Student: What do we start from?

Tutor: The target is a DUF3237 family protein from Nitrososphaerota: MGLGEKLFEEAGKITAFKVIKVHPFEGTTTEVTFRSDIRGIGRFPNGKNVASGTMTKYPHGIIDAAWQGTLTTEHGEEFMWWGHEKSGVLKDGKIRGLNIVTGFTNSENLSWMNKLIIVVELAASVYSDEFCATAYEWSIAAG

The starting design is a helical minibinder of 82 residues: DDDDDDDDDDDEDERRARRRQAEIRDEFRDFIREVLREGVRNFDDVVNALAEVANRGSRRVQRAFSLVLDYDDLRELYEEVR

The two are predicted to dock like this:
């Protein structure tokens, strides 16, 4: 078991932050939106992604987030997805982590995506709205 | 000015991050002073007022409030200026 085939590269930008709660133990909770460009690899399609989520940053720099979004391919097909992020904030403000994603599409051409478990390795910064990521299929059969 | 692109210089990146954090702390001290001038005195009420200030601010301010300053940072700043 392990990371399998690379599915896409992503370049994105946070489009809104709205702080909901600041708590000494439960952390800072923020509603967030982002947009991104998806560059598909192999049979994964190119497209544009729009997403929203709730992010909690804990005092020791761990981030826990729940995301939902829609990937619209360059051919107009839609893949609706849901993800859970775990990431960490480093001393220099860089953010590194993973978003585990599954989704759904009615597209016959993309129906193979309905069975994917997608692991997204993300790189971001507390000092920038821009982020990037590389995504892989998580495969039981990969070694 | 020093744009040498040293990918392995983690100490310089940490020093830059500390300077950015210091600038953010100065900025939020000013926000707290403004909130206090309006008569808000309870710390948790100050935090709620700061959320409103930050949510109306630039994306940089929103990001700073969300990801850079935590509760203890805000309390420290509050105690410095009240």
């Amino acid at each position: 078991m392990g990371l399998g085939e690379k599915l896409f590269e992503e370049a994105g930008k946070i489009t809104a932050f709205k702080v909901i709660k600041v708590h000494p133990f439960e952390g800072t909770t923020t509603e967030v939106t982002f947009r991104s460009d998806i560059r598909g690899i192999g049979r994964f399609p190119n497209g544009k992604n729009v997403a929203s989520g709730t992010m909690t940053k804990y005092p020791h720099g761990i981030i826990d987030a729940a995301w939902q979004g829609t990937l619209t391919t360059e051919h107009g097909e839609e893949f609706m997805w849901w993800g859970h992020e775990k990431s960490g904030v480093l001393k220099d403000g860089k953010i590194r982590g993973l978003n585990i994603v599954t989704g759904f599409t009615n597209s016959e051409n993309l129906s193979w995506m309905n069975k994917l478990i997608i692991v997204v390795e993300l790189a971001a910064s507390v000092y920038s709205d821009e982020f990037c990521a590389t995504a892989y299929e998580w495969s039981i059969a990969a070694g | 000015d020093d744009d040498d692109d040293d990918d392995d210089d983690d100490d310089e990146d940490e020093r830059r991050a500390r300077r950015r954090q210091a600038e953010i702390r100065d900025e939020f001290r000013d926000f707290i002073r403004e909130v206090l001038r309006e008569g808000v005195r309870n710390f948790d009420d100050v935090v709620n007022a700061l959320a409103e200030v930050a949510n109306r601010g630039s994306r940089r301010v929103q990001r700073a409030f969300s990801l850079v300053l935590d509760y203890d940072d805000l309390r420290e700043l509050y105690e410095e200026v009240r």

Student: Where does it sit?

Tutor: Across the target's strands and neighboring loops. Binder helix 1 lies by target D92 and Y127, helix 2 by K18, V19 and V22, helix 3 over F17, K57 and V126, and helix 4 by V22 to P24. All structures and binding effects here are computed, not measured. Each design edits the best binder so far, the parent sequence, and is compared with it.

Student: With I24L and V68L, is the binder predicted to hold on as well as before?

Tutor: No, far less well. In the parent, I24 in helix 1 rests on target Y127, and V68 in helix 3 on target V126. The variant has no reliable pose. Both edits stay hydrophobic, so shape may matter, though either could be responsible.

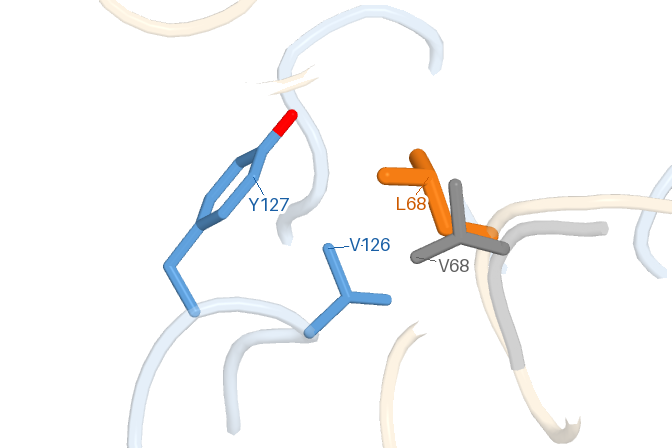
V68L near target V126 and Y127, with the old side chain gray, the new one orange and target residues blue. In every panel, a dashed line is a polar contact in that particular model; some don't hold up in repeat predictions, and the text doesn't count them.

Student: Is R59E with F65L predicted to be better, worse or the same?

Tutor: Much worse, with no dependable placement. In helix 3, R59 forms a salt bridge with target D129 and hydrogen-bonds to the target's T15 backbone, while F65 covers target V19 and V22. Charge reversal and a smaller hydrophobic side chain could each hurt.

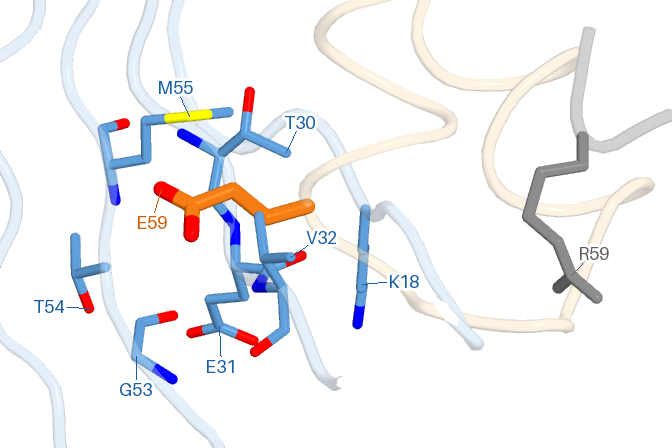
R59E, overlaid on the parent's pose, near target K18, T30 and M55.

Student: Should Q21L with L69M bind more tightly or more loosely?

Tutor: More loosely, as modelled. Position 21 in helix 1 only grazes target Y127 with either residue. Loop residue L69 brushes target T28, whereas methionine finds no steady partner. Binder L67 also loses its backbone hydrogen bond to target K57, but the cause of the decline is uncertain.

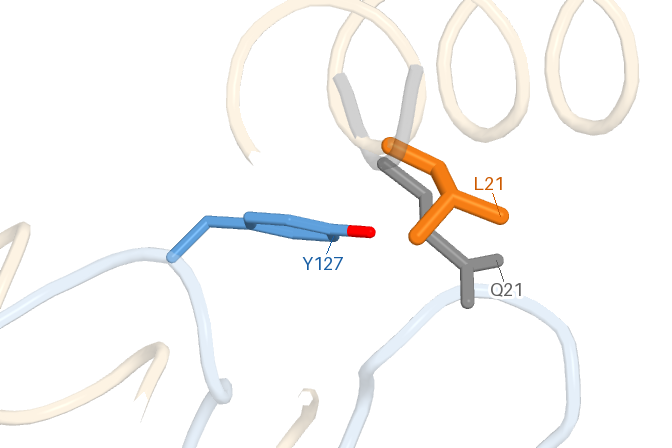
Q21L beside target Y127.

Student: Is L67V expected to keep the parent's grip?

Tutor: No, it holds far less well. L67 in helix 3 packs against target F17, M55, K57 and V126. Valine keeps M55, V126 and the backbone bond to K57, but stops packing on F17 and K57. Leucine's shape seems to suit this largely nonpolar patch better.

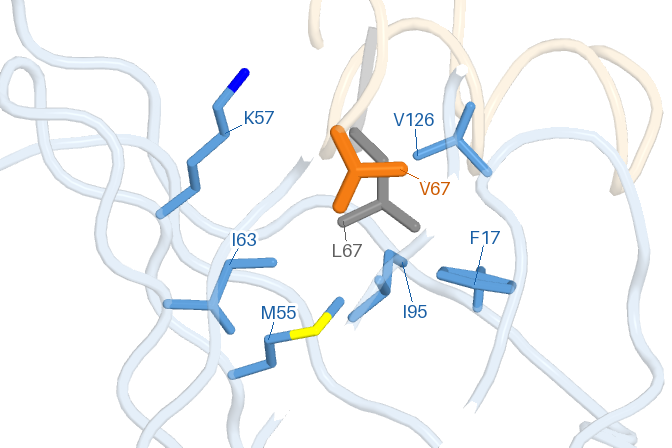
L67V among target F17, M55, K57 and V126.

Student: How does the prediction rate A17I with Y71L?

Tutor: Far worse, and the pose is uncertain. Binder A17 in helix 1 sits against target D92 and Y127, and Y71 in helix 4 lies on target V22, H23 and P24. Isoleucine might crowd the first spot, or leucine might cover the second less well than a ring.

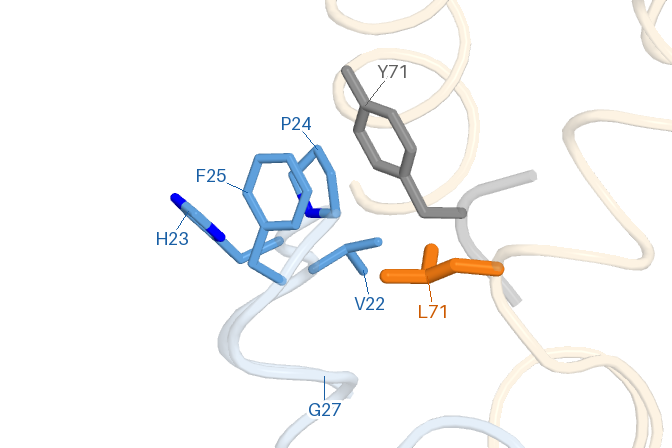
Y71L near target V22, H23 and P24.

Student: Is modelled binding tighter or looser with Q62S?

Tutor: Tighter. Position 62 in helix 3 touches target F17 both before and after. Binder A51 now reaches target V19 and binder R59 reaches target A16, although L67's backbone bond to K57 goes. The smaller side chain may let the helices settle closer. Q62S joins the parent sequence.

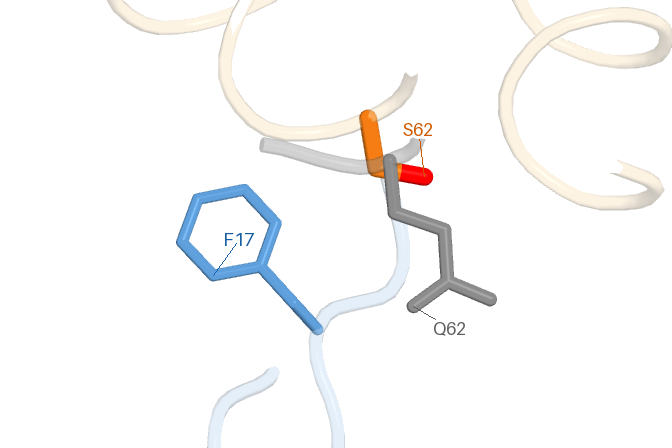
Q62S beside target F17.

Student: Does N55A hold on as well in the model?

Tutor: No, far less well, with no convincing pose. N55 in helix 2 packs on target K18 and V19 and hydrogen-bonds to the V19 backbone. Alanine's methyl group cannot make that bond, which probably helps anchor the helix.

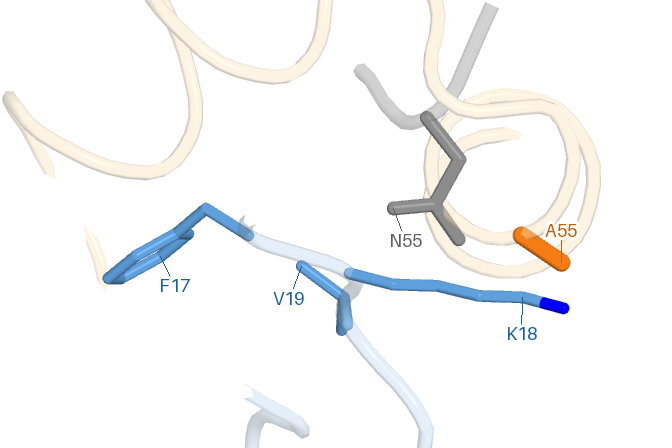
N55A, overlaid on the parent's pose, near target F17, K18 and V19.

Student: Is D13S with Y71L computed to be better or worse?

Tutor: Far worse, again without a trustworthy pose. Serine in helix 1 would relieve D13's repulsion with target D92 but sacrifice its salt bridge with target K94. Y71L has now featured in two steep declines, which suggests the ring on target V22 to P24 matters without proving it.

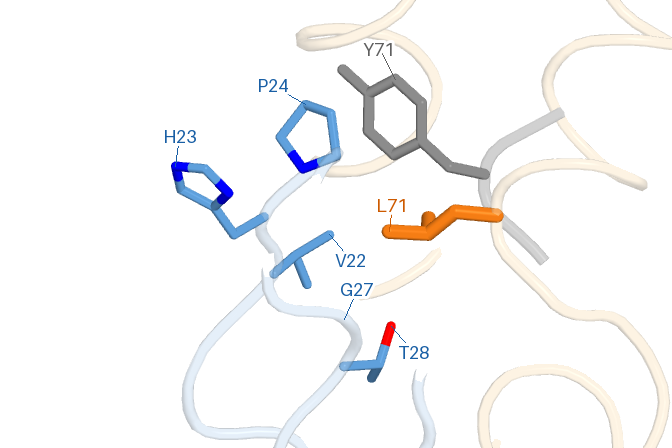
Y71L near target V22, H23, P24 and T28.

Student: Would R59E with S62E be expected to tighten or loosen binding?

Tutor: Loosen it greatly, and no clear pose emerges. R59 lies along target T15 to F17 and pairs with D129, while S62 touches F17. Glutamate at 59 would face a like charge, and at 62 it puts bulk and charge beside an aromatic ring. Either could be costly.

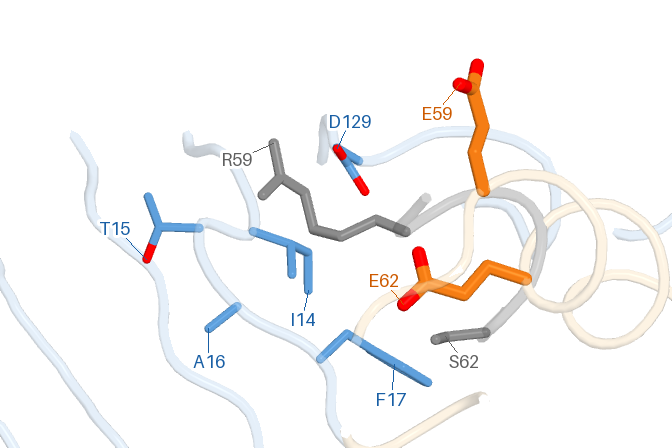
R59E and S62E, overlaid on the parent's pose, near target T15, F17 and D129.

Student: With A51E and L67Q, does the predicted hold survive?

Tutor: No, it is far weaker and the placement unreliable. A51 in helix 2 touches target V19, and L67 packs on target F17, K57 and V126. Both edits bring polar groups to largely greasy contacts, where shedding water is probably unfavorable.

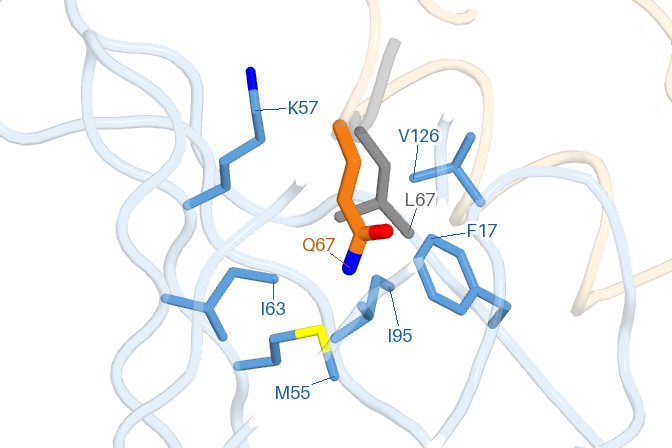
L67Q, overlaid on the parent's pose, among target F17, K57 and V126.

Student: Better or worse in the model for R20N with R63Y?

Tutor: Much worse, with no settled pose. R20 in helix 1 leans on target Y127. R63 in helix 3 packs on target F17 and S128, bonds to the V126 and Y127 backbones, and pairs with D129. Asparagine may be too short or tyrosine too rigid for these long, flexible arginines' places.

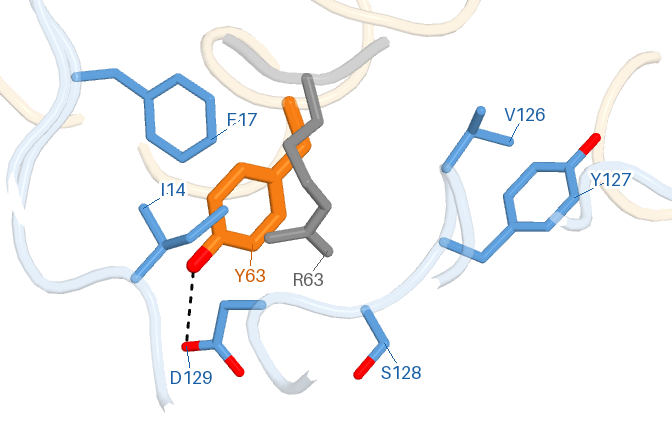
R63Y near target F17, Y127, S128 and D129.

Student: Is L67I predicted to bind more tightly or more loosely?

Tutor: Far more loosely. Isoleucine keeps target F17, K57 and V126 and adds M55, so its own contacts don't explain this. Elsewhere, binder I24 and R63 gain packing, but binder R59 and S66 both lose F17, and R59 leaves target A16 and nears the like-charged K13. Branching next to the backbone, which valine shares, may shift the helix.

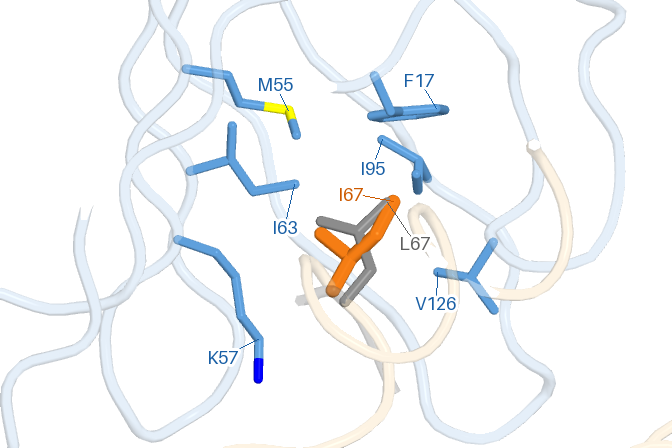
L67I among target F17, M55, K57 and V126.

Student: Should R63W with Y71R hold on as well as the parent?

Tutor: No, the prediction is far weaker, without a credible pose. Tryptophan cannot reproduce R63's salt bridge to target D129 and may be too bulky beside F17. Arginine at 71 replaces the ring lying on target V22 to P24. Their effects can't be separated.

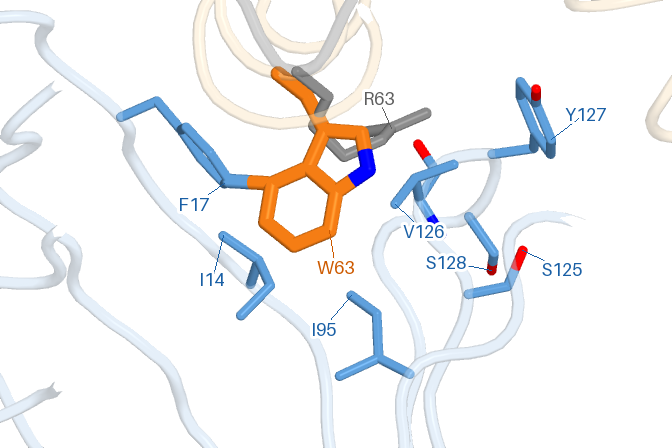
R63W near target I14, F17, V126 and Y127.

Student: How does N55W compare in the model?

Tutor: Far worse, with its position unresolved. Tryptophan offers more surface to target K18 and V19, but is unlikely to reproduce asparagine's bond to the V19 backbone. With both smaller and larger replacements faring badly, that compact amide appears important.

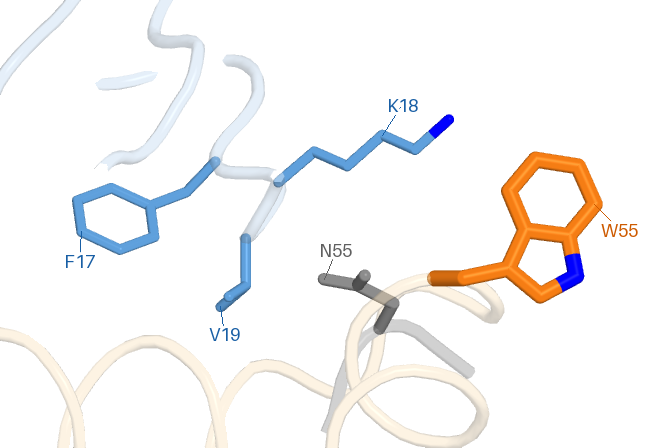
N55W, overlaid on the parent's pose, near target F17, K18 and V19.

Student: Do I24M and R63N tighten or loosen predicted binding?

Tutor: They loosen it greatly and leave the pose in doubt. I24 only skims target Y127 in this parent, whereas R63 spans target F17 and V126 to D129. Asparagine's short reach is therefore the likelier cause, though methionine could contribute.

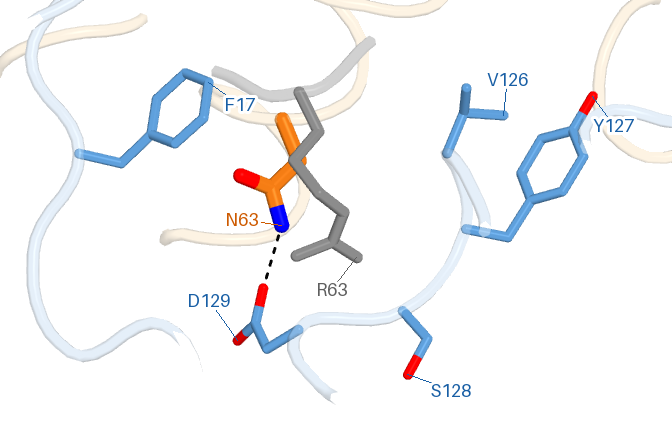
R63N near target F17, V126, Y127 and D129.

Student: Is L67K expected to hold on as well?

Tutor: No, far less well, and it has no dependable pose. Lysine would bring a charge to leucine's place against target F17 and V126, next to the positive K57. Both burying that charge and repulsion plausibly count against it.

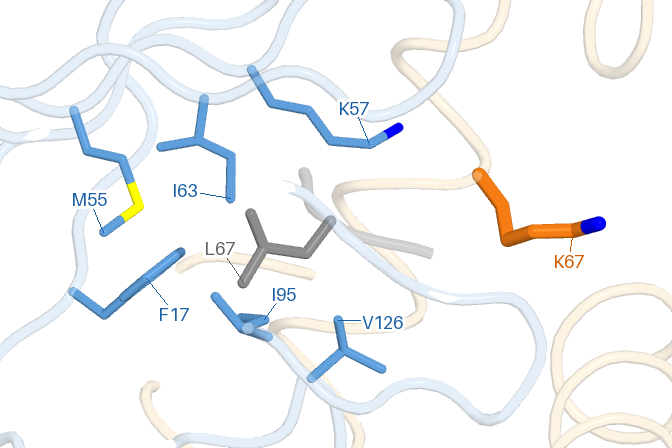
L67K, overlaid on the parent's pose, among target F17, K57 and V126.

Student: Is R63M with S66T predicted to be better, worse or the same?

Tutor: Better. M63 gives up arginine's salt bridge and backbone bonds, and packs on target I14, F17 and D129. Where S66 touched F17, T66 also reaches target T28 and T30, and its backbone bonds to K57. Binder R59 stops packing on F17 and D129 and nears target K13, but gains a bond to the I14 backbone, and binder I24 settles on Y127. Added nonpolar packing may outweigh the losses, though neither edit can be credited alone. Both are kept.

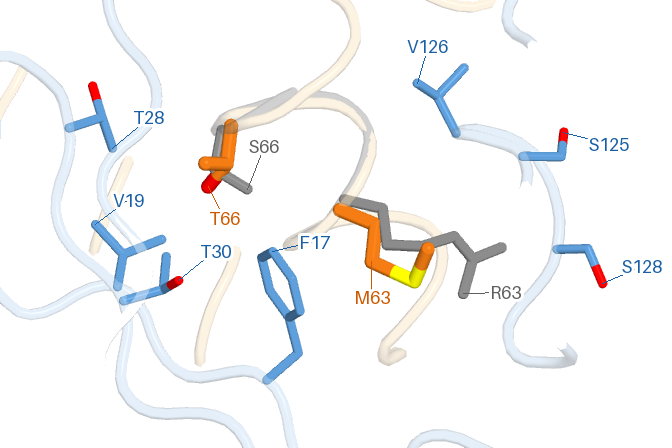
R63M and S66T near target F17, T28, T30 and V126.

Student: Which design is best overall?

Tutor: That one, carrying Q62S, R63M and S66T. It is predicted to bind far better than the starting design, with a confidently modelled interface: DDDDDDDDDDDEDERRARRRQAEIRDEFRDFIREVLREGVRNFDDVVNALAEVANRGSRRVSMAFTLVLDYDDLRELYEEVR

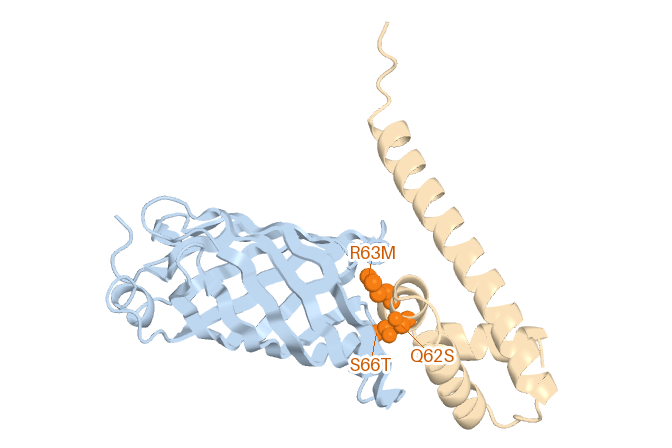
The final complex, with the target pale blue, the binder pale orange and side chains that differ from the start as orange spheres.

Student: So what does this target want from a binder?

Tutor: The predictions favor close packing by helix 3 around target F17. That means a small serine at binder position 62, leucine at 67 against F17, K57 and V126, and, as a pair, flexible methionine at 63 and threonine at 66. They also favor asparagine at 55, bonded to the target's V19 backbone.

Less certainly, because these positions change only alongside others, they favor arginine at 59 for target D129 and the I14 and T15 backbones, aromatic F65 and Y71 over target V19 to P24, and keeping helix 1's contacts with target Y127.

They disfavor valine, isoleucine or lysine at 67, even though the first two are hydrophobic, and alanine or tryptophan at 55. On the evidence of paired edits alone, they also argue against glutamate at 59, glutamine at 67, rings or asparagine at 63, and losing the ring at 71.